How does a small protein grip a surface made largely of greasy side chains, with stretches of strand backbone to hydrogen-bond and a few charges to accommodate? That was the problem posed by this site on a GAF domain-containing protein from Cronobacter.

The target sequence was: MKFPGLPENEEERLQSLYMMDLLDTRDDERFERLTRLAKKLFQVPIALISLLDRDRQWLLACQGLNERETSRNVSFCGHAILQKGPFIVNDARQDERFYDNPLVTGEPYIRFYAGYP

The starting minibinder, 84 residues long, was: MIYIVHIYSSDTSSLNTAFFSEDEELIDRIAEEMEEKAPEYEGIEAGKYDLGNGYYVLEVKIKDKEAFLKAIDFFAEVFEELLQ

This is the structural model for those sequences.
């Protein structure tokens, strides 16, 4: 499993995130409603809204998973923020960064990931 | 397949809310509804981007918490309209 590095603007990124005052928000219907609607409209098994903190990924809302956070090192989002433009993993089992990632080899058995930093 | 709405700070003061889909017809319907509703939401700029591998992204740029919450409501209203 390959751990993501830090982006060049990590401290600026974190300050912007902290100013939003959204971390550790739980059970906010505004976010839960959007993920519920997105899951239904796009007909996908999982829909979520995530924030990437210094050491963790916090899930503001999640449909289809029972998690509220993950470690940053195992997150796909941690890799996505290292580049400009879309970040697409077509088959996680064949990607050198993710093939042995616990989210791929075990529950939820992630195969495809797309992110837009 | 997992479709993820990502909201995180980039190297600017803006955050993006993005949706991914292979279904061009669905994305076009959503984009049309977004264009119809966007004038009702002050400061909302919404766009559709073709990623070039059969996937599309719908994006709204945001600059602060108030704009973020407005964007969340904007997308929810758009999606609810299409699900009626």

All structures and effects here were computed, and none was confirmed by experiment. Each design added a few swaps to the template, meaning the best binder so far. Swapped residues always belonged to the binder, and the residues they touched to the target.

## Design 1

We begin with methionine in place of Phe19, which had packed on the target's Leu34 and Phe42, and lysine in place of Leu69, which had rested against Arg30 and Phe31. The pair was predicted to weaken binding. Met19 kept only Phe42 and Lys69 merely grazed Arg30, so thinner hydrophobic packing was the likely cost.

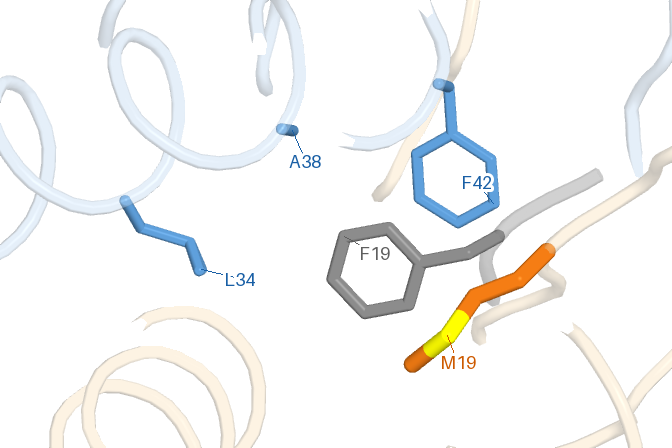
Methionine in place of Phe19 near target Leu34, Ala38 and Phe42, with the old side chain gray, the new one orange and target residues blue. These views use one predicted model apiece and draw its polar contacts as dashes; the discussion ignores those that don't recur across predictions.

## Design 2

Next came tyrosine in place of Ile7, isoleucine in place of Tyr8 and aspartate in place of Leu26. Ile7 had paired backbones with Ser50 and touched Ile49 and Leu51; Tyr8 had met Ile81, Tyr116 and Pro117; Leu26 had covered Leu41 and Phe42.

This design was predicted to bind far more weakly. Tyr7 now faced Tyr116 and Pro117, Ile8 faced Leu51, and Asp26 had no steady partner. The binder's first strand had apparently slipped out of its pairing.

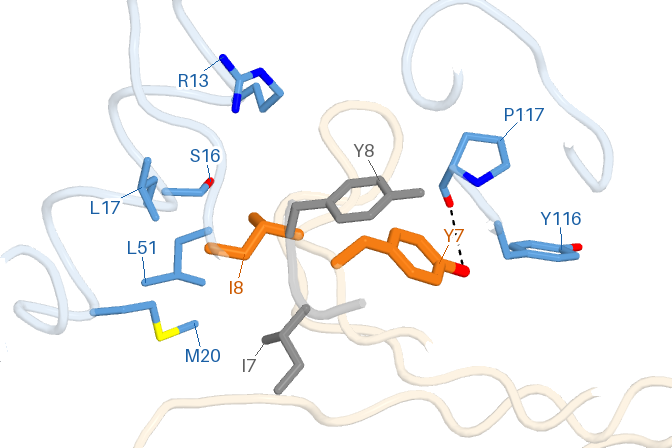
Tyrosine in place of Ile7 and isoleucine in place of Tyr8, with target Leu51, Tyr116 and Pro117.

## Design 3

Here we had isoleucine in place of Thr12, tyrosine in place of Asn53 and glutamine in place of Phe79. The first two had brushed Ser16 and Asn90, respectively, while Phe79 had lain across Leu34, Leu37, Ala38, Leu41 and Phe42.

The swaps were predicted to be tolerated. In a shifted pose, Gln79 hydrogen-bonded to the backbone of Leu34 and Ala38, Ile12 reached Met20, and Tyr53 reached Pro86, perhaps together offsetting the lost ring.

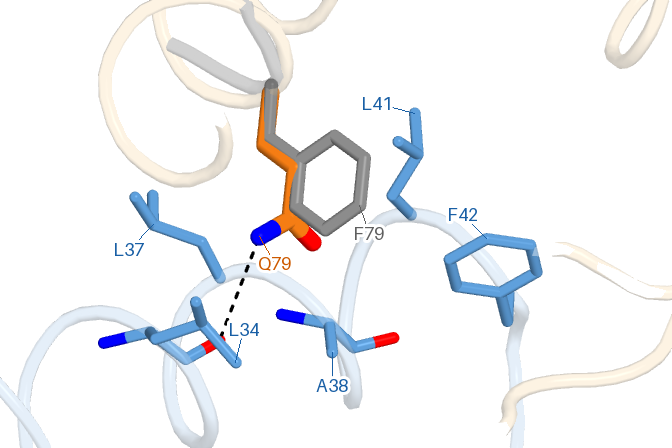
Glutamine in place of Phe79, with target Leu34, Leu37, Ala38, Leu41 and Phe42.

## Design 4

This design put tryptophan in place of His6, glutamine in place of Ser21 and arginine in place of Leu26. His6 had touched Cys77 and Gly115 and hydrogen-bonded to Tyr113; the others had met Phe42, and Leu26 also Leu41.

Predicted binding was about unchanged. The pose moved, with Trp6 packing on Leu34, Ala38 and Ile49 and pairing backbones with Leu48 and Ser50. Gln21 lost contact, but Arg26 bonded to Leu41's backbone. One arrangement seemed to have been traded for a comparable one.

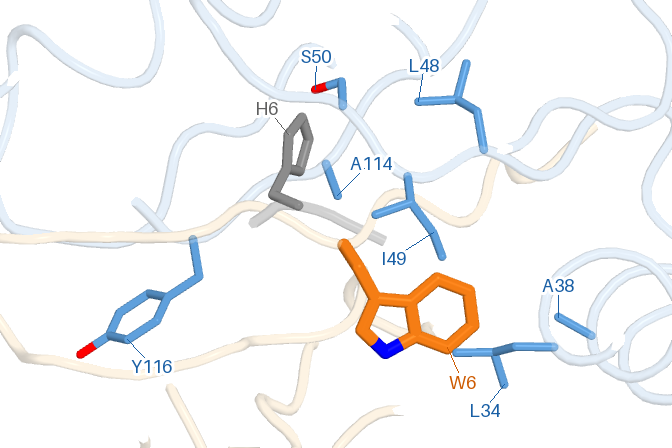
Tryptophan in place of His6, with target Leu34, Ala38, Leu48, Ile49 and Ser50.

## Design 5

Now consider phenylalanine in place of Ile4, which had touched Leu48 and Tyr113, and arginine in place of Phe68, which had nestled among Met20, Leu22, Phe31 and Leu60. Both together were predicted to be tolerated. Arg68 retained only Met20, but Phe4 kept the old partners and added a backbone hydrogen bond with Ala114, possibly compensating.

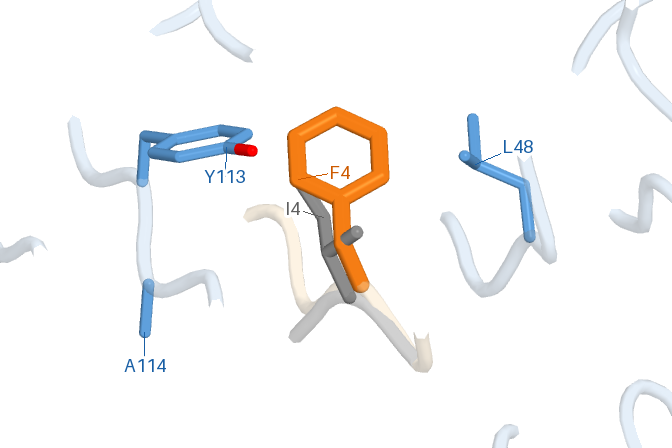
Phenylalanine in place of Ile4, with target Leu48, Tyr113 and Ala114.

## Design 6

The starting binder then received isoleucine in place of Val57, valine in place of Phe68 and phenylalanine in place of Ala76. Val57 had skimmed Tyr116, Phe68 had filled its hydrophobic patch, and Ala76 had met Arg33.

The combination was predicted to be severely damaging. Ile57 packed on Tyr116 and Phe76 added Leu37, but Val68 reached only Met20. These gains probably could not repay the emptied patch and packing lost elsewhere.

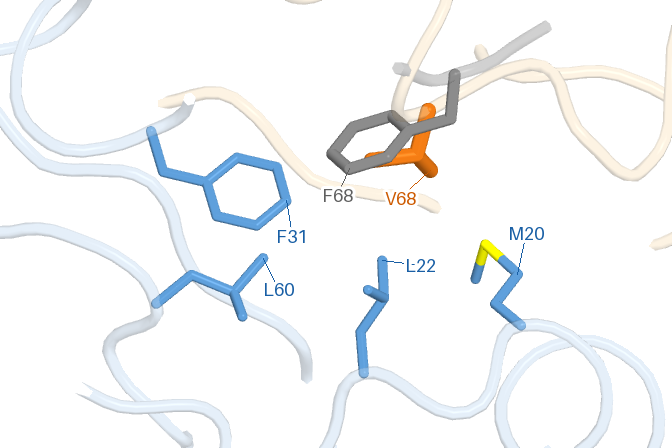
Valine in place of Phe68, with target Met20, Leu22, Phe31 and Leu60.

## Design 7

Next were tyrosine in place of Ser10, whose backbone had hydrogen-bonded to Asn9, and arginine in place of Glu59, which had packed against and bonded to Tyr116. This design was predicted to bind more tightly and became the template. Tyr10 only brushed Arg13 and Ile81, while Arg59 stayed on Tyr116 and bonded to Pro117's backbone. Arginine suits backbone oxygens, which may have helped, though neither swap was tried alone.

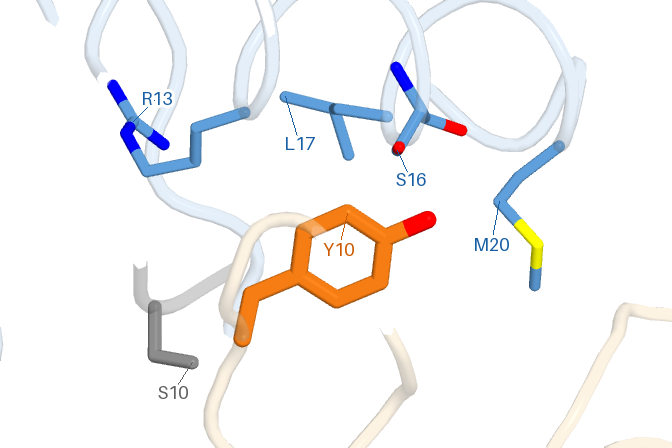
Tyrosine in place of Ser10, the old binder laid onto the new pose, with target Arg13, Ser16, Leu17 and Met20.

## Design 8

That template took valine in place of Tyr3, phenylalanine in place of Ile4 and serine in place of Phe79. Tyr3 had touched Ile46 and Ile110, Ile4 had touched Val44, and Phe79 had spanned the patch from Leu34 to Phe42.

Weaker binding was predicted. Val3 found Val44 and Phe4 found Leu48, but Ser79 met only Leu37, presumably being too short to cover the patch as glutamine partly had.

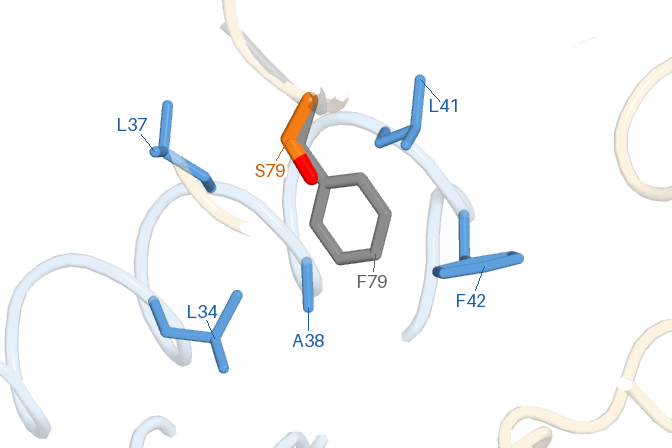
Serine in place of Phe79, with target Leu34, Leu37, Ala38, Leu41 and Phe42.

## Design 9

We then had methionine in place of His6, which had leaned on Tyr113, and phenylalanine in place of Ile30, which had leaned on Phe42. These swaps were predicted to be damaging. Met6 scarcely reached Leu48 and Ser50, and Phe30 had no lasting contact, suggesting that hydrophobicity without fit was not enough.

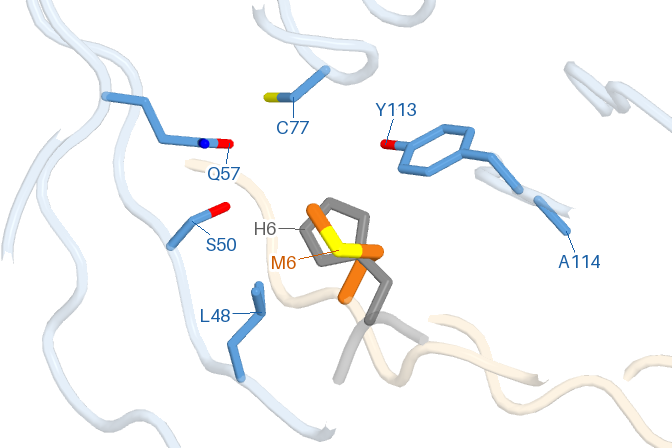
Methionine in place of His6, with target Leu48, Ser50 and Tyr113.

## Design 10

This one carried methionine in place of Tyr10, glycine in place of Leu15 and alanine in place of Val57. Tyr10 had grazed Arg13 and Ile81, Leu15 had packed on Met20, and Val57 had grazed Tyr116.

The set was predicted to be tolerated. Met10 settled on the target's Leu51, while Gly15 and Ala57 lost touch, so the old contacts were probably modest or replaceable.

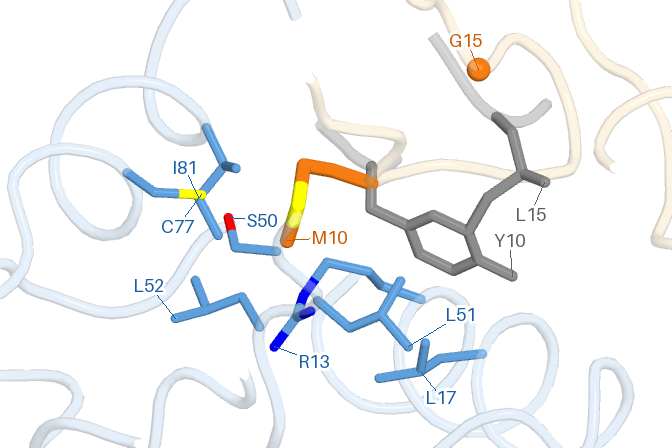
Methionine in place of Tyr10 and glycine in place of Leu15, with target Arg13, Leu17, Leu51 and Ile81.

## Design 11

Take glutamate in place of Tyr10, again near Arg13 and Ile81, with leucine in place of Phe68, from the patch around Met20 and Phe31. The design was predicted to bind more weakly. Glu10 touched Pro117 and Leu68 held only Phe31. Lost coverage, apparently uncompensated here, could explain it, as could the new charge.

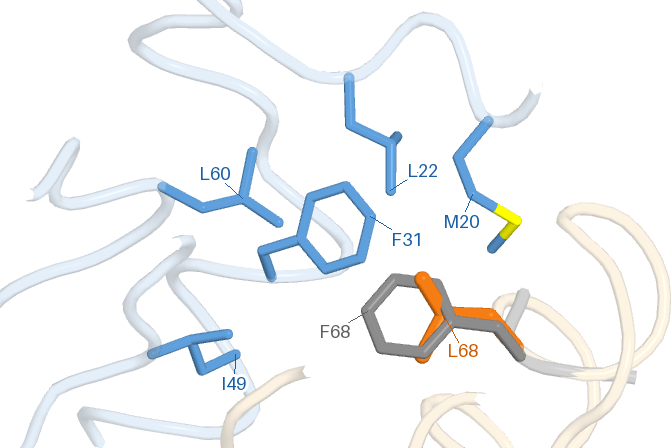
Leucine in place of Phe68, with target Met20, Leu22, Phe31 and Leu60.

## Design 12

Then came isoleucine in place of Tyr3, proline in place of Glu22 and alanine in place of Leu83. Tyr3 had touched Ile46 and Ile110, Glu22 nothing consistently, and Leu83 had met Leu37, Lys40 and Leu41.

Predicted binding held about level. Ile3 moved to Val44, Pro22 stayed clear, and Ala83 kept Lys40, suggesting that the chain ends were forgiving.

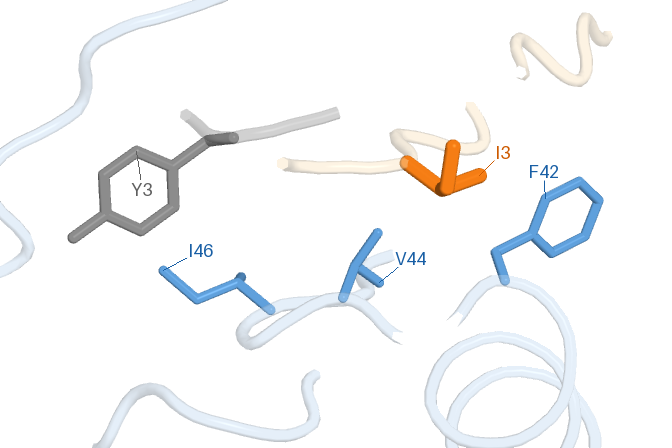
Isoleucine in place of Tyr3, the old binder laid onto the new pose, with target Phe42, Val44 and Ile46.

## Design 13

Here were tryptophan in place of Phe20, phenylalanine in place of Leu69 and leucine in place of Phe79. Phe20 had lain along Ala114, Gly115 and Tyr116, Leu69 on Phe31, and Phe79 across its usual patch.

The swaps were predicted to weaken binding. Phe69 gained Leu22 and Arg30, but Trp20 only skimmed Phe42 and Phe112, and Leu79 lost Leu34 and Phe42. Those losses plausibly outweighed the gain.

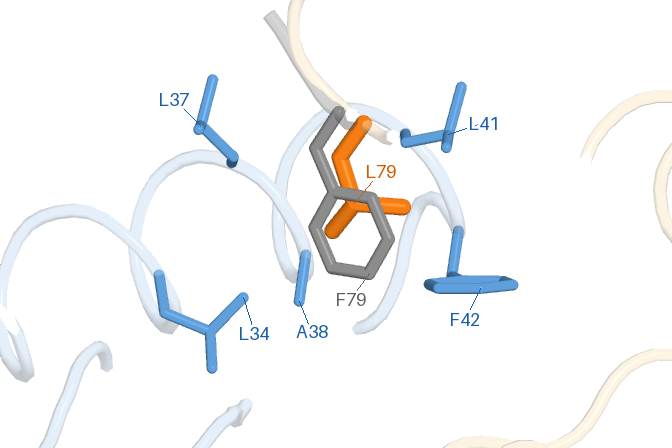
Leucine in place of Phe79, with target Leu34, Leu37, Ala38, Leu41 and Phe42.

## Design 14

We next had tryptophan in place of Tyr8, lysine in place of Leu51 and glutamate in place of Lys65. Tyr8 had lacked a steady partner, binder Leu51 had touched Pro86, and Lys65 had packed on Met20 and Leu22, bonding to Met20's backbone.

This was predicted to be damaging. Trp8 grazed Ser50 and Lys51 added Ile88, while Glu65 kept only its packing on Met20. Glutamate cannot donate lysine's hydrogen bond, which may have contributed.

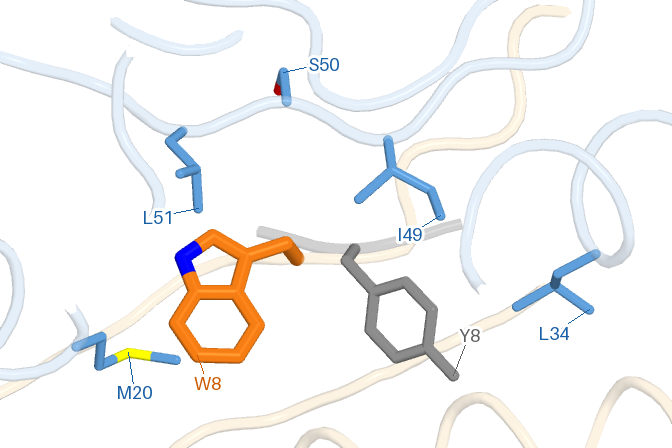
Tryptophan in place of Tyr8, with target Ile49, Ser50 and Leu51.

## Design 15

This design used phenylalanine in place of His6, the neighbor of Tyr113, and leucine in place of Arg59, which had engaged Tyr116 and Pro117. It was predicted to bind more weakly. Phe6 turned to Leu48, and Leu59 kept Tyr116 without the hydrogen bond to Pro117. Either loss might have mattered.

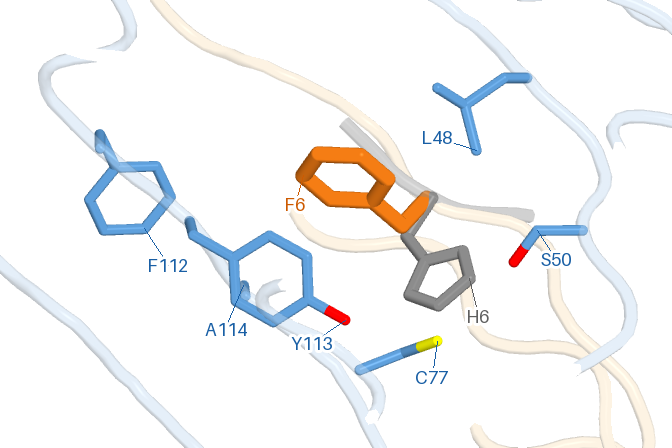
Phenylalanine in place of His6, with target Leu48, Ser50 and Tyr113.

## Design 16

Now came glutamate in place of Ile2, methionine in place of Ile4 and glycine in place of Thr12. Ile2 had brushed Pro45 and Phe112, Ile4 had packed on Val44, and Thr12 had brushed Glu12, Arg13 and Ser16.

The trio was predicted to be advantageous and became the template. The pose shifted: Glu2 packed on Pro45, Met4 on Ile46 and Tyr113, and Gly12 grazed Met20. Binder Val5 gained Phe42 and Val44, suggesting a better-seated strand, although no single swap could be credited.

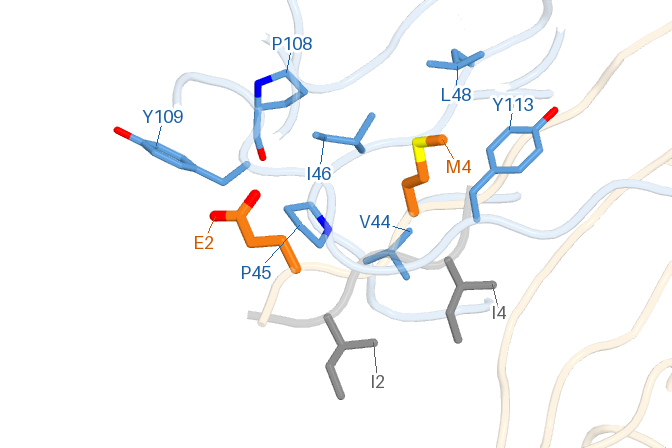
Glutamate in place of Ile2 and methionine in place of Ile4, with target Val44, Pro45, Ile46 and Tyr113.

## Design 17

That template received histidine in place of Phe20 and aspartate in place of Glu32, neither then in steady contact with the target. The swaps were predicted to be tolerated. Both new residues also stayed clear, which probably explained the indifference.

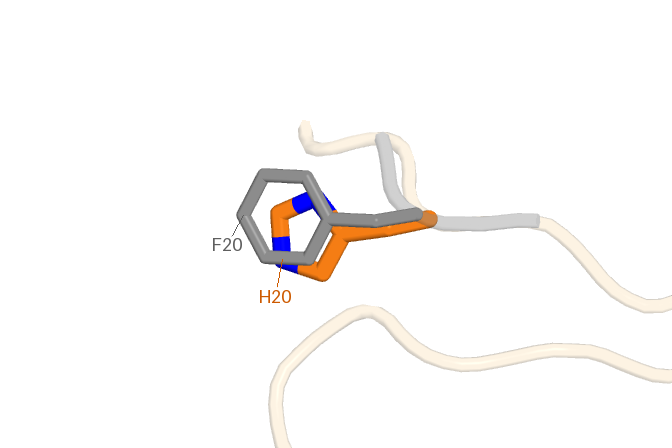
Histidine in place of Phe20, with no target residue near enough to draw.

## Design 18

Consider aspartate in place of His6, threonine in place of Ser9 and aspartate in place of Ser21. His6 now packed on Leu48 and hydrogen-bonded to Ser50 and Tyr113, Ser9 paired backbones with Ser50, and Ser21 had no steady partner.

These were predicted to weaken binding. Asp6 only grazed Leu48, Thr9 only grazed Ser50, and Asp21 remained unengaged. Binder Tyr10 also lost its bond to Tyr113, so a polar network had seemingly unraveled.

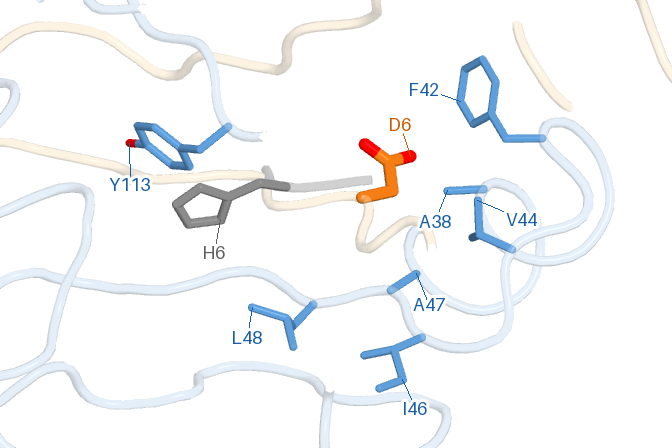
Aspartate in place of His6, with target Ala47, Leu48 and Tyr113.

## Design 19

Here we had leucine in place of His6, the partner of Leu48, Ser50 and Tyr113, and phenylalanine in place of Tyr10. In this template Tyr10 had packed on Cys77, Ala80, Ile81 and Pro117, bonding to Tyr113 and, through its backbone, Arg13.

The design was predicted to bind more weakly. Leu6 hardly touched Leu48, Phe10 moved to Leu17 and Met20, and strand pairing with Ile46 and Ser50 was lost. Neither new side chain could hydrogen-bond, which probably loosened the strand.

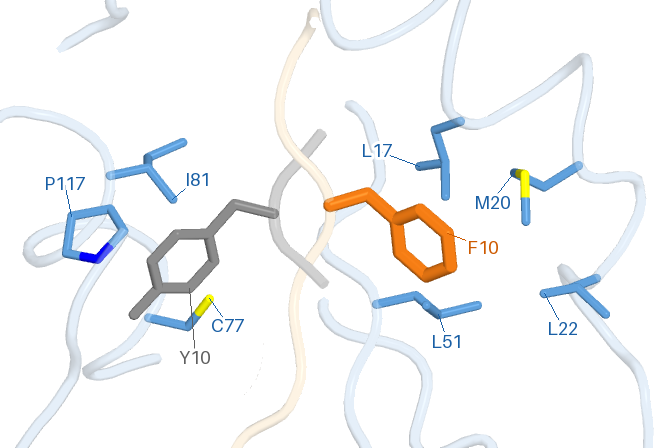
Phenylalanine in place of Tyr10, with target Leu17, Met20, Cys77, Ile81 and Pro117.

## What this target wanted

The best was design 16, which carried forward Tyr10 and Arg59 and added Glu2, Met4 and Gly12. It was predicted to bind far more tightly than the start, with a confidently modelled interface.

Its sequence was: MEYMVHIYSYDGSSLNTAFFSEDEELIDRIAEEMEEKAPEYEGIEAGKYDLGNGYYVLRVKIKDKEAFLKAIDFFAEVFEELLQ

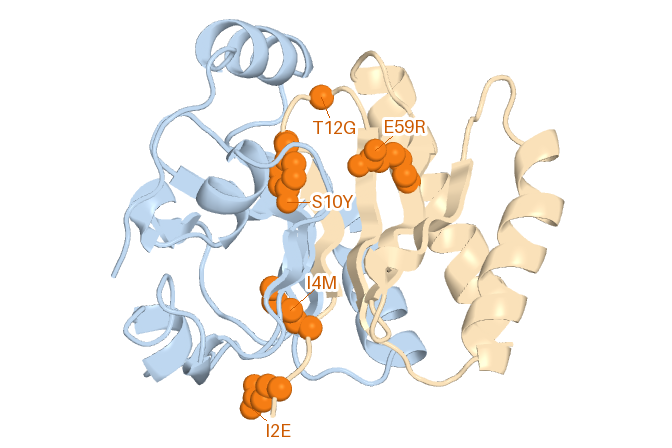
The final complex, target pale blue and binder pale orange, with side chains that differ from the start as orange spheres.

Since swaps always came in groups, the lessons for single positions were inferences. The predictions favored a binder strand, through Val5, Ile7 and Ser9, paired with the target's Ile46, Leu48 and Ser50. Beside it, they favored side chains that both packed and hydrogen-bonded: binder His6 and Tyr10 at target Tyr113, and binder Arg59 at target Tyr116 and Pro117.

On the binder's second helix, they favored broad aromatic rings, with Phe68 on the target's Met20 and Phe31 patch and Phe79 on its Leu34 and Phe42 patch. Long polar replacements were tolerated only alongside new contacts elsewhere. Acidic residues at binder positions 73, 77 and 80 formed salt bridges with target Arg33, though these were never varied.

The predictions argued against disturbing the strand pairing, shrinking those rings to leucine, valine or serine, and giving up His6, whose only tolerated replacement, tryptophan, came with a different pose.